The starting design was an antibody Fv modelled against a glycine cleavage system H-like protein from Streptococcus.

Starting design: VH: QVQLQESGPGLVKPSQTLSLTCSFSGFRRSISSFILGWIRQPSGKGLEWLAYILPSDRKYYNPSLKSRLTISKDTSKNQVSLKITSVTAADTAVYFCARDINGRFAYWGQGTLVTVSS VL: DIQMTQSTSSLSASVGDRVTITCRASQRLSNFLAWYQQKPGKAVKLLIYYASELRSGVPSRFSGSGSGTDYTLTISSLQQEDFATYFCQQAVEIPPTFGQGTKLEIK

Target: MAKVANSLLITKEDNLYRISMTPELQDVLGNIAYIDFTEEDNIDVDDSLLNLESSKAVMELTSPLAGTIVSRNDEASANPDLLNQTDASKNWIVLLDNVDQAAFDALDNAKN

Here is the predicted structure of the unmutated complex.
Amino acid sequence: MAKVANSLLITKEDNLYRISMTPELQDVLGNIAYIDFTEEDNIDVDDSLLNLESSKAVMELTSPLAGTIVSRNDEASANPDLLNQTDASKNWIVLLDNVDQAAFDALDNAKN
Amino acid sequence: QVQLQESGPGLVKPSQTLSLTCSFSGFRRSISSFILGWIRQPSGKGLEWLAYILPSDRKYYNPSLKSRLTISKDTSKNQVSLKITSVTAADTAVYFCARDINGRFAYWGQGTLVTVSS
Amino acid sequence: DIQMTQSTSSLSASVGDRVTITCRASQRLSNFLAWYQQKPGKAVKLLIYYASELRSGVPSRFSGSGSGTDYTLTISSLQQEDFATYFCQQAVEIPPTFGQGTKLEIK
């Protein structure tokens, strides 16, 4: 089941939780020029995941879930355009471990 | 409790430099990871965004004032500062600091009034 | 720049009334719009983000709606503490811009 929070898409894959861009956020931002991931691995709700700069805007994207970052889309630091793409293998931001399932379940369902 | 507190001079004479400081407390993280900004409101008027400072130390300024504005931060003191040079009566306003999250100002200070008068 | 317009500068109402405040943008916002409550001498409060999402701790009598260029804030049953100035803000592009505000006054 896919969830949406903070204009981000959250999906569960086995015991890990993937946080990704949404089309709505991509449309607002336009072309992403710079990305700066948090260096913190252990994050709480509303901790920074990523700061980004685009042709139109700047945004601090924060996590809707507490957990541990086990993977970052580091390729996007060198090629921010990956976060503008529709391909789920490209537009992901982080994978989280140690997420409370009840907290995930409480998030709003993604629209189709 | 999260708190943002502006501090300013109260009264400034025309042509001088206005200096403002905002102190942050109550966040679990240092301001080094935050997008921080300044907004002002002249009496009886709307809100005007002035500046952002990013974690990368990149800065964005309102184009109508950009040559007169300097934003800076001191992460060791959890403070962000704004300077406005060559002030006039048009710079009389309440000045707010704020933290921007996902494009919205999630946390604001209470504001500090600065009056520019001879 | 995106201009934000709140056509009503002040509104008189009584406790218990349903109140609607409107905001219009000069271009489409894709629902990246926030509503704020301002009281003299107090920190501004974020009420609504993403046009309709209620910030944690904000009473459920507040709601937001709209799309495209037209957005509304609704207070379903006005309380004494709700008399304040309300303004919208577009969260699409720099410079972030605000509506002029609507002051909600006791009748």

All structures and binding effects described here came from calculation, not experiment. Residues are numbered sequentially along each chain, not by an antibody scheme.

The Fv sat across a hydrophobic patch with acidic surroundings. VH I35, Y52, L54 and Y60 gathered around target V58, while VL F32 and V92 covered target V28. VH R28, R29, R58 and R99 formed salt bridges with target carboxylates. VH N102 and VL I94 made backbone-to-backbone hydrogen bonds with target E60 and K56, respectively.

## Round 1: VH 55

With VH P55→H, predicted affinity increased. Proline had rested against target N51. Histidine lay against target D36 and hydrogen-bonded to it, while its backbone bonded to target N51. Proline has no hydrogen-bond donor, so supplying donors to this polar patch probably helped. This design became the running best.

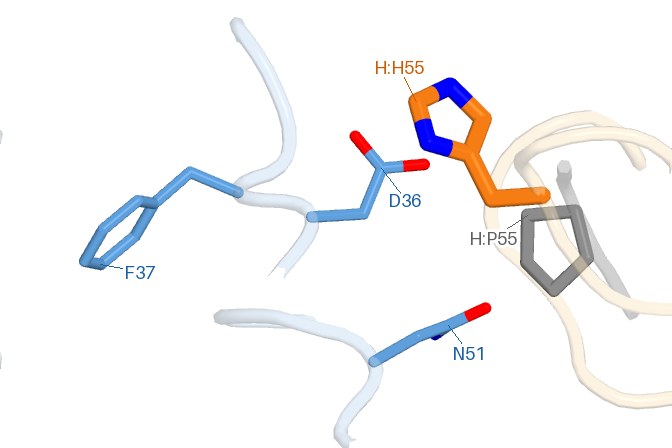
VH P55→H near target D36 and N51, with the old side chain gray, the new one orange and target residues blue. Only one of the repeated predictions is pictured each time, with dashes for its possible hydrogen bonds; the text goes by what most predictions agree on, which may be fewer bonds.

## Round 2: VH 54, 55, 58 and 101

VH L54→A + H55→P + R58→N + I101→V was strongly disfavored by the calculation. Restoring proline removed the bond to target D36, and alanine hardly reached target E53 and V58. VH N58 offered target E53 a hydrogen bond in place of a salt bridge, while valine kept contact with target T62. Several losses probably added up, and the swaps were dropped.

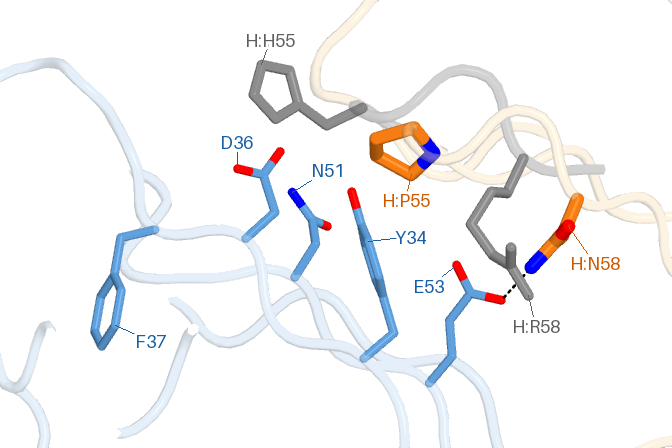
VH H55→P + R58→N beside target Y34, D36, N51 and E53.

## Round 3: VH 33, 35 and 54, VL 91

Computed binding went down sharply with VH S33→T + I35→N + L54→S + VL A91→W. VH I35 and L54 had both covered target V58. Their polar replacements instead hydrogen-bonded to target N51 and E53, respectively. Threonine preserved the backbone bond to target N51, and tryptophan reached target M59. The new contacts apparently could not repay the lost hydrophobic cover, though no swap was isolated. None was kept.

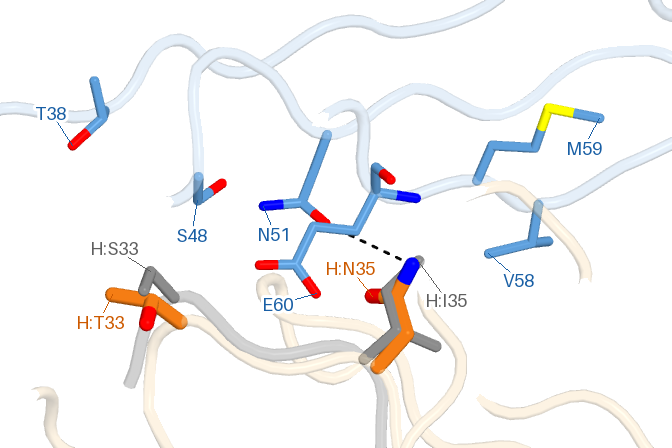
VH I35→N + S33→T with target N51, V58, M59 and E60.

## Round 4: VH 54

VH L54→K alone made the modelled interaction much weaker. Leucine had fitted against target E53 and V58, whereas lysine only grazed them and formed no salt bridge. VH I35 and H55 also lost contacts with target N51. An unpaired charge beside a hydrophobic patch may be costly even on an acidic target. Leucine stayed.

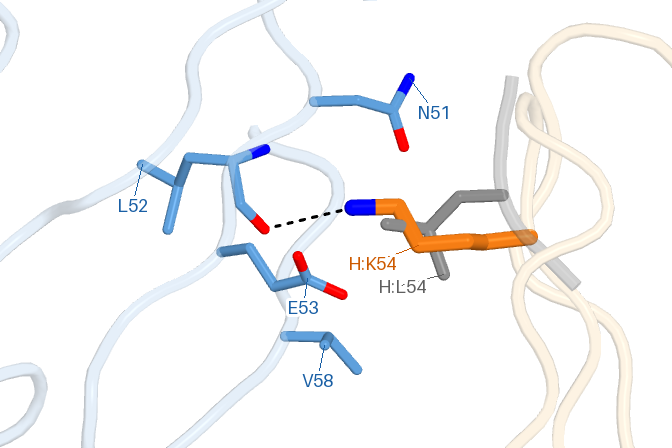
VH L54→K next to target L52, E53 and V58.

## Round 5: VL 32 and 93

Predicted affinity decreased with VL F32→M + E93→R. The phenyl ring had spanned target S7, L25 and V28, of which methionine retained only V28. Glutamate had leaned on target K56, but arginine scarcely met it. Either the missing ring or the meeting of like charges could explain the decline, and the pair was discarded.

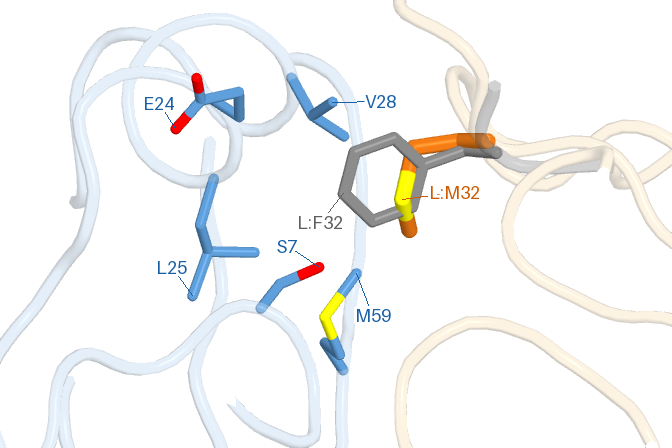
VL F32→M among target S7, L25 and V28.

## Round 6: VH 103

The calculation disfavored VH G103→Q. Glutamine contacted target M59, which glycine had only skimmed, but neighboring VH N102 lost its contact with target N6 and its hydrogen bonds to target T62. Making room for a side chain probably disturbed the loop, so that a local gain came at a neighbor's expense. Glycine was retained.

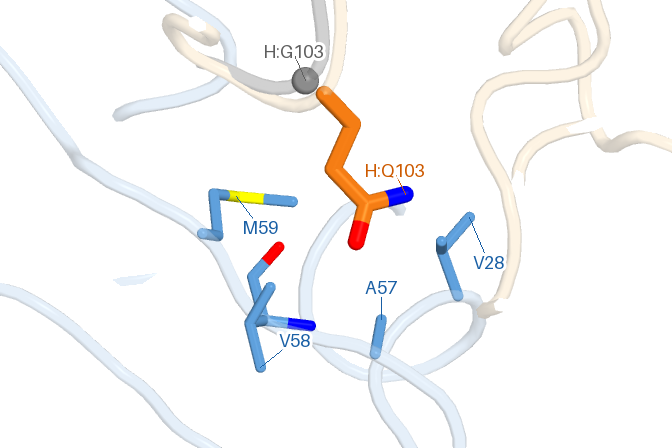
VH G103→Q near target V28, V58 and M59.

## Round 7: VH 102 and VL 91

After VH N102→K + VL A91→M, computed binding went down steeply. Lysine added contacts with target M59 and L61 but lost asparagine's bond to the backbone of target T62. Methionine, like alanine, made little contact. Farther away, VH I35 and H55 lost their backbone bonds to target E60 and N51. These scattered losses suggest a poorer overall fit, which either swap could have caused. Neither went forward.

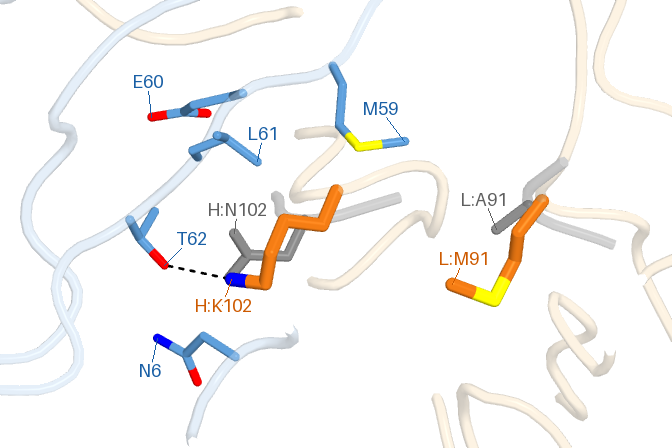
VH N102→K + VL A91→M with target N6, M59, L61 and T62.

## Round 8: VH 33, 54 and 101, VL 29

VH S33→T + L54→Y + I101→Y + VL L29→V brought a large decrease in predicted affinity. The original VH residues had engaged target N51, E53, V58 and T62, with VL L29 at the fringe of target V28. The variant could not be placed reliably on the target, so crowding by the tyrosines is only a guess. The running best stood.

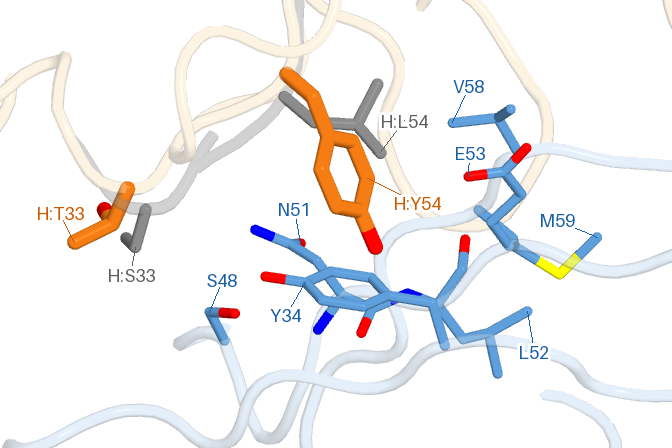
VH L54→Y + S33→T shown with target N51, E53 and V58.

## Round 9: VH 33

VH S33→R left computed binding about the same. Arginine kept serine's backbone bond to target N51, added a salt bridge to target D36 and reached target T38 and S48. However, VH I35 and H55 lost contacts with target N51, and VH R58 left target Y34. Gains and losses may have cancelled, and serine remained.

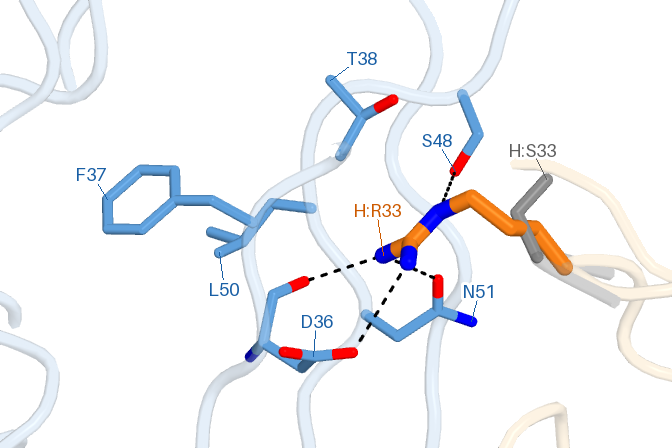
VH S33→R beside target D36, T38, S48 and N51.

## Round 10: VH 99 and 104, VL 32 and 50

The modelled interaction got far weaker with VH R99→E + R104→N + VL F32→Y + Y50→N. Beforehand, VH R99 had paired with target E60 and VL F32 had covered target S7, L25 and V28, while the other two were peripheral. No dependable arrangement emerged for the variant. Repulsion between VH E99 and target E60 is plausible but unproven. The set was dropped.

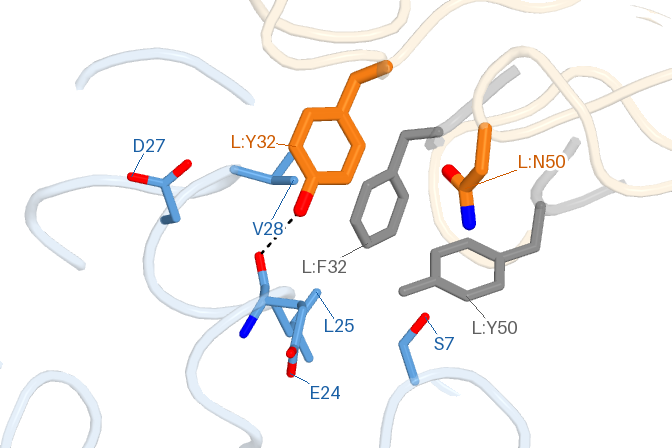
VL F32→Y + Y50→N shown with target S7, E24, L25 and V28.

## Round 11: VH 54, 101 and 102, VL 94

Predicted affinity was essentially unchanged by VH L54→A + I101→V + N102→L + VL I94→L. Alanine and valine gave up close contacts. VH L102 lost the hydrogen bonds to target T62 but met target L61, and both new leucines preserved the backbone pairing with target E60 and K56. Alanine at VH 54 was thus tolerable in this company, which cautions against blaming it alone for round 2. The running best did not change.

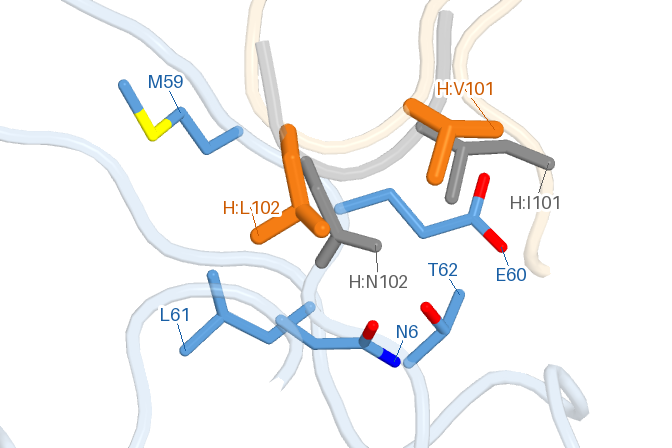
VH N102→L + I101→V near target N6, E60, L61 and T62.

## Round 12: VH 102 and VL 30

VH N102→H + VL S30→Q was favored by the calculation. Histidine kept asparagine's bonds to target E60 and T62 while adding contact with target L61. Glutamine, longer than serine, reached target D27 with a hydrogen bond. Either swap may have helped by extending the interface while sparing existing bonds. Both entered the running best.

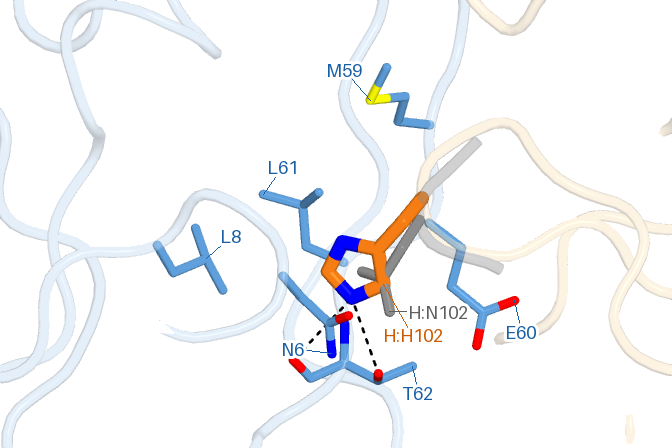
VH N102→H with target N6, E60, L61 and T62.

## Round 13: VH 35, 100, 102 and 104

With VH I35→L + D100→N + H102→N + R104→Y, computed binding went up. Leucine kept target V58 and M59 covered. Asparagine at VH 102 held its hydrogen bonds but gave up target L61, tyrosine lost arginine's bond to target N6, and VH I101 gained contact with target D46. These contacts do not readily explain the improvement. VH 100 stayed at the margin of target E60, where removing a negative charge may have eased repulsion. All four swaps were carried forward.

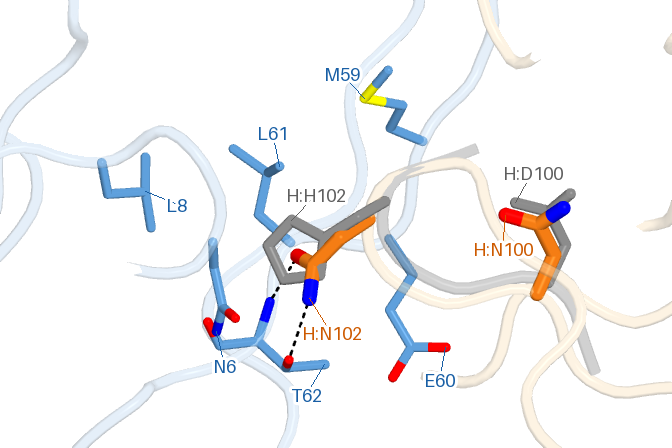
VH H102→N + D100→N beside target N6, E60, L61 and T62.

## Round 14: VH 56 and VL 53

The modelled interaction held roughly steady with VH S56→D + VL E53→F. Phenylalanine replaced a like-charge approach to target D108 with direct contact. Aspartate made little contact, but added negative charge where serine had bordered target D36 and E53. One repulsion may have been traded for another, and neither swap was adopted.

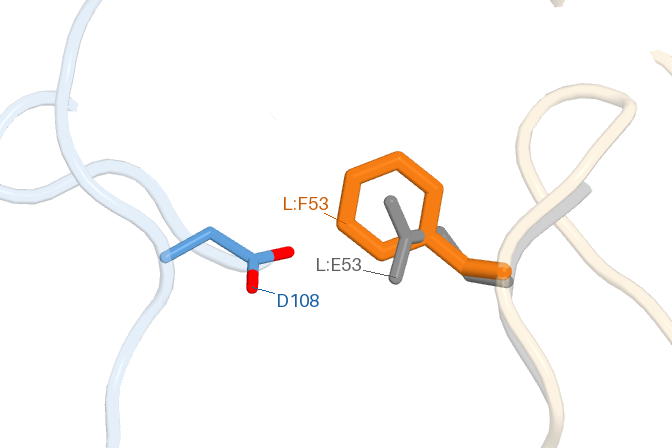
VL E53→F next to target D108.

## Round 15: VH 33 revisited

VH S33→R, now on the updated running best, again left predicted affinity about level. Arginine formed a salt bridge with target D36 and bonded to the backbone of target D36 and F37, but VH 33 and H55 both lost their backbone bonds to target N51. As in round 9, new contacts seemed to displace old ones, and serine stayed.

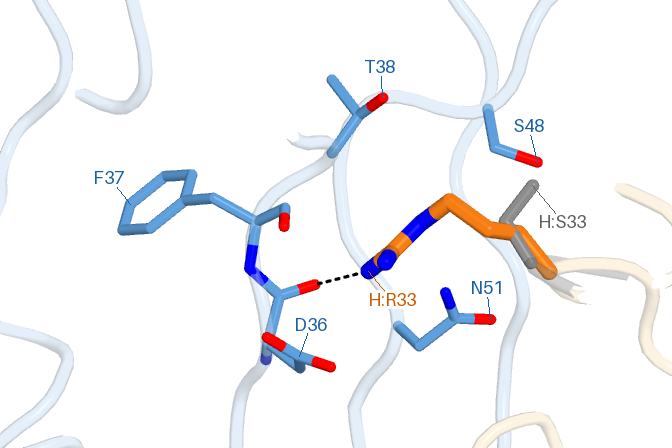
VH S33→R among target D36, F37, T38 and S48.

## The resulting design

The best design overall came from round 13, and its predicted affinity was far above that of the start. It carried VH I35→L + P55→H + D100→N + R104→Y + VL S30→Q.

Final design: VH: QVQLQESGPGLVKPSQTLSLTCSFSGFRRSISSFLLGWIRQPSGKGLEWLAYILHSDRKYYNPSLKSRLTISKDTSKNQVSLKITSVTAADTAVYFCARNINGYFAYWGQGTLVTVSS VL: DIQMTQSTSSLSASVGDRVTITCRASQRLQNFLAWYQQKPGKAVKLLIYYASELRSGVPSRFSGSGSGTDYTLTISSLQQEDFATYFCQQAVEIPPTFGQGTKLEIK

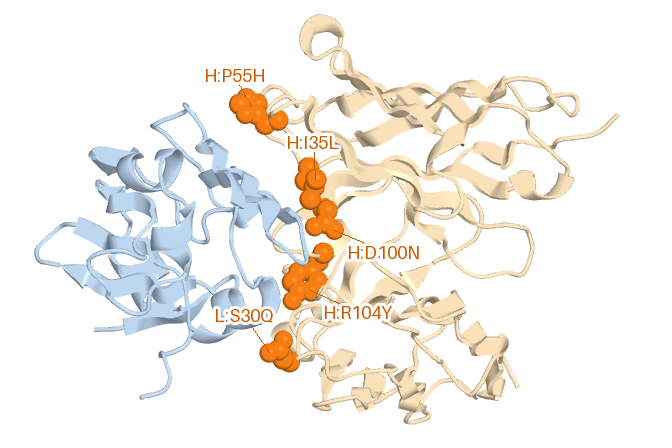
The whole final complex, with the target pale blue, the binder pale orange and side chains that differ from the start as orange spheres.

Against this target, the predictions favor a hydrophobic center: an aliphatic residue at VH 35 over target V58 and M59, flanked by VH Y52 and Y60, and phenylalanine at VL 32 over target L25 and V28. Around it, they favor hydrogen-bond donors facing carboxylates. The clearest case is VH H55 at target D36, whereas VL Q30 at target D27 was tested only in a pair.

The favored models also retain the salt bridges of VH R28, R29, R58 and R99, and the backbone pairing of VH 102 and VL 94 with target E60 and K56. Asparagine and histidine at VH 102 both preserve the bonds to target T62.

The calculations argue against lysine at VH 54, proline at VH 55 and glutamine in place of VH G103. Less certainly, because the swaps came in groups, they disfavor a polar residue at VH 35 and an acid at VH 99. Overall, they favor added contacts that leave the neighboring hydrogen bonds in place.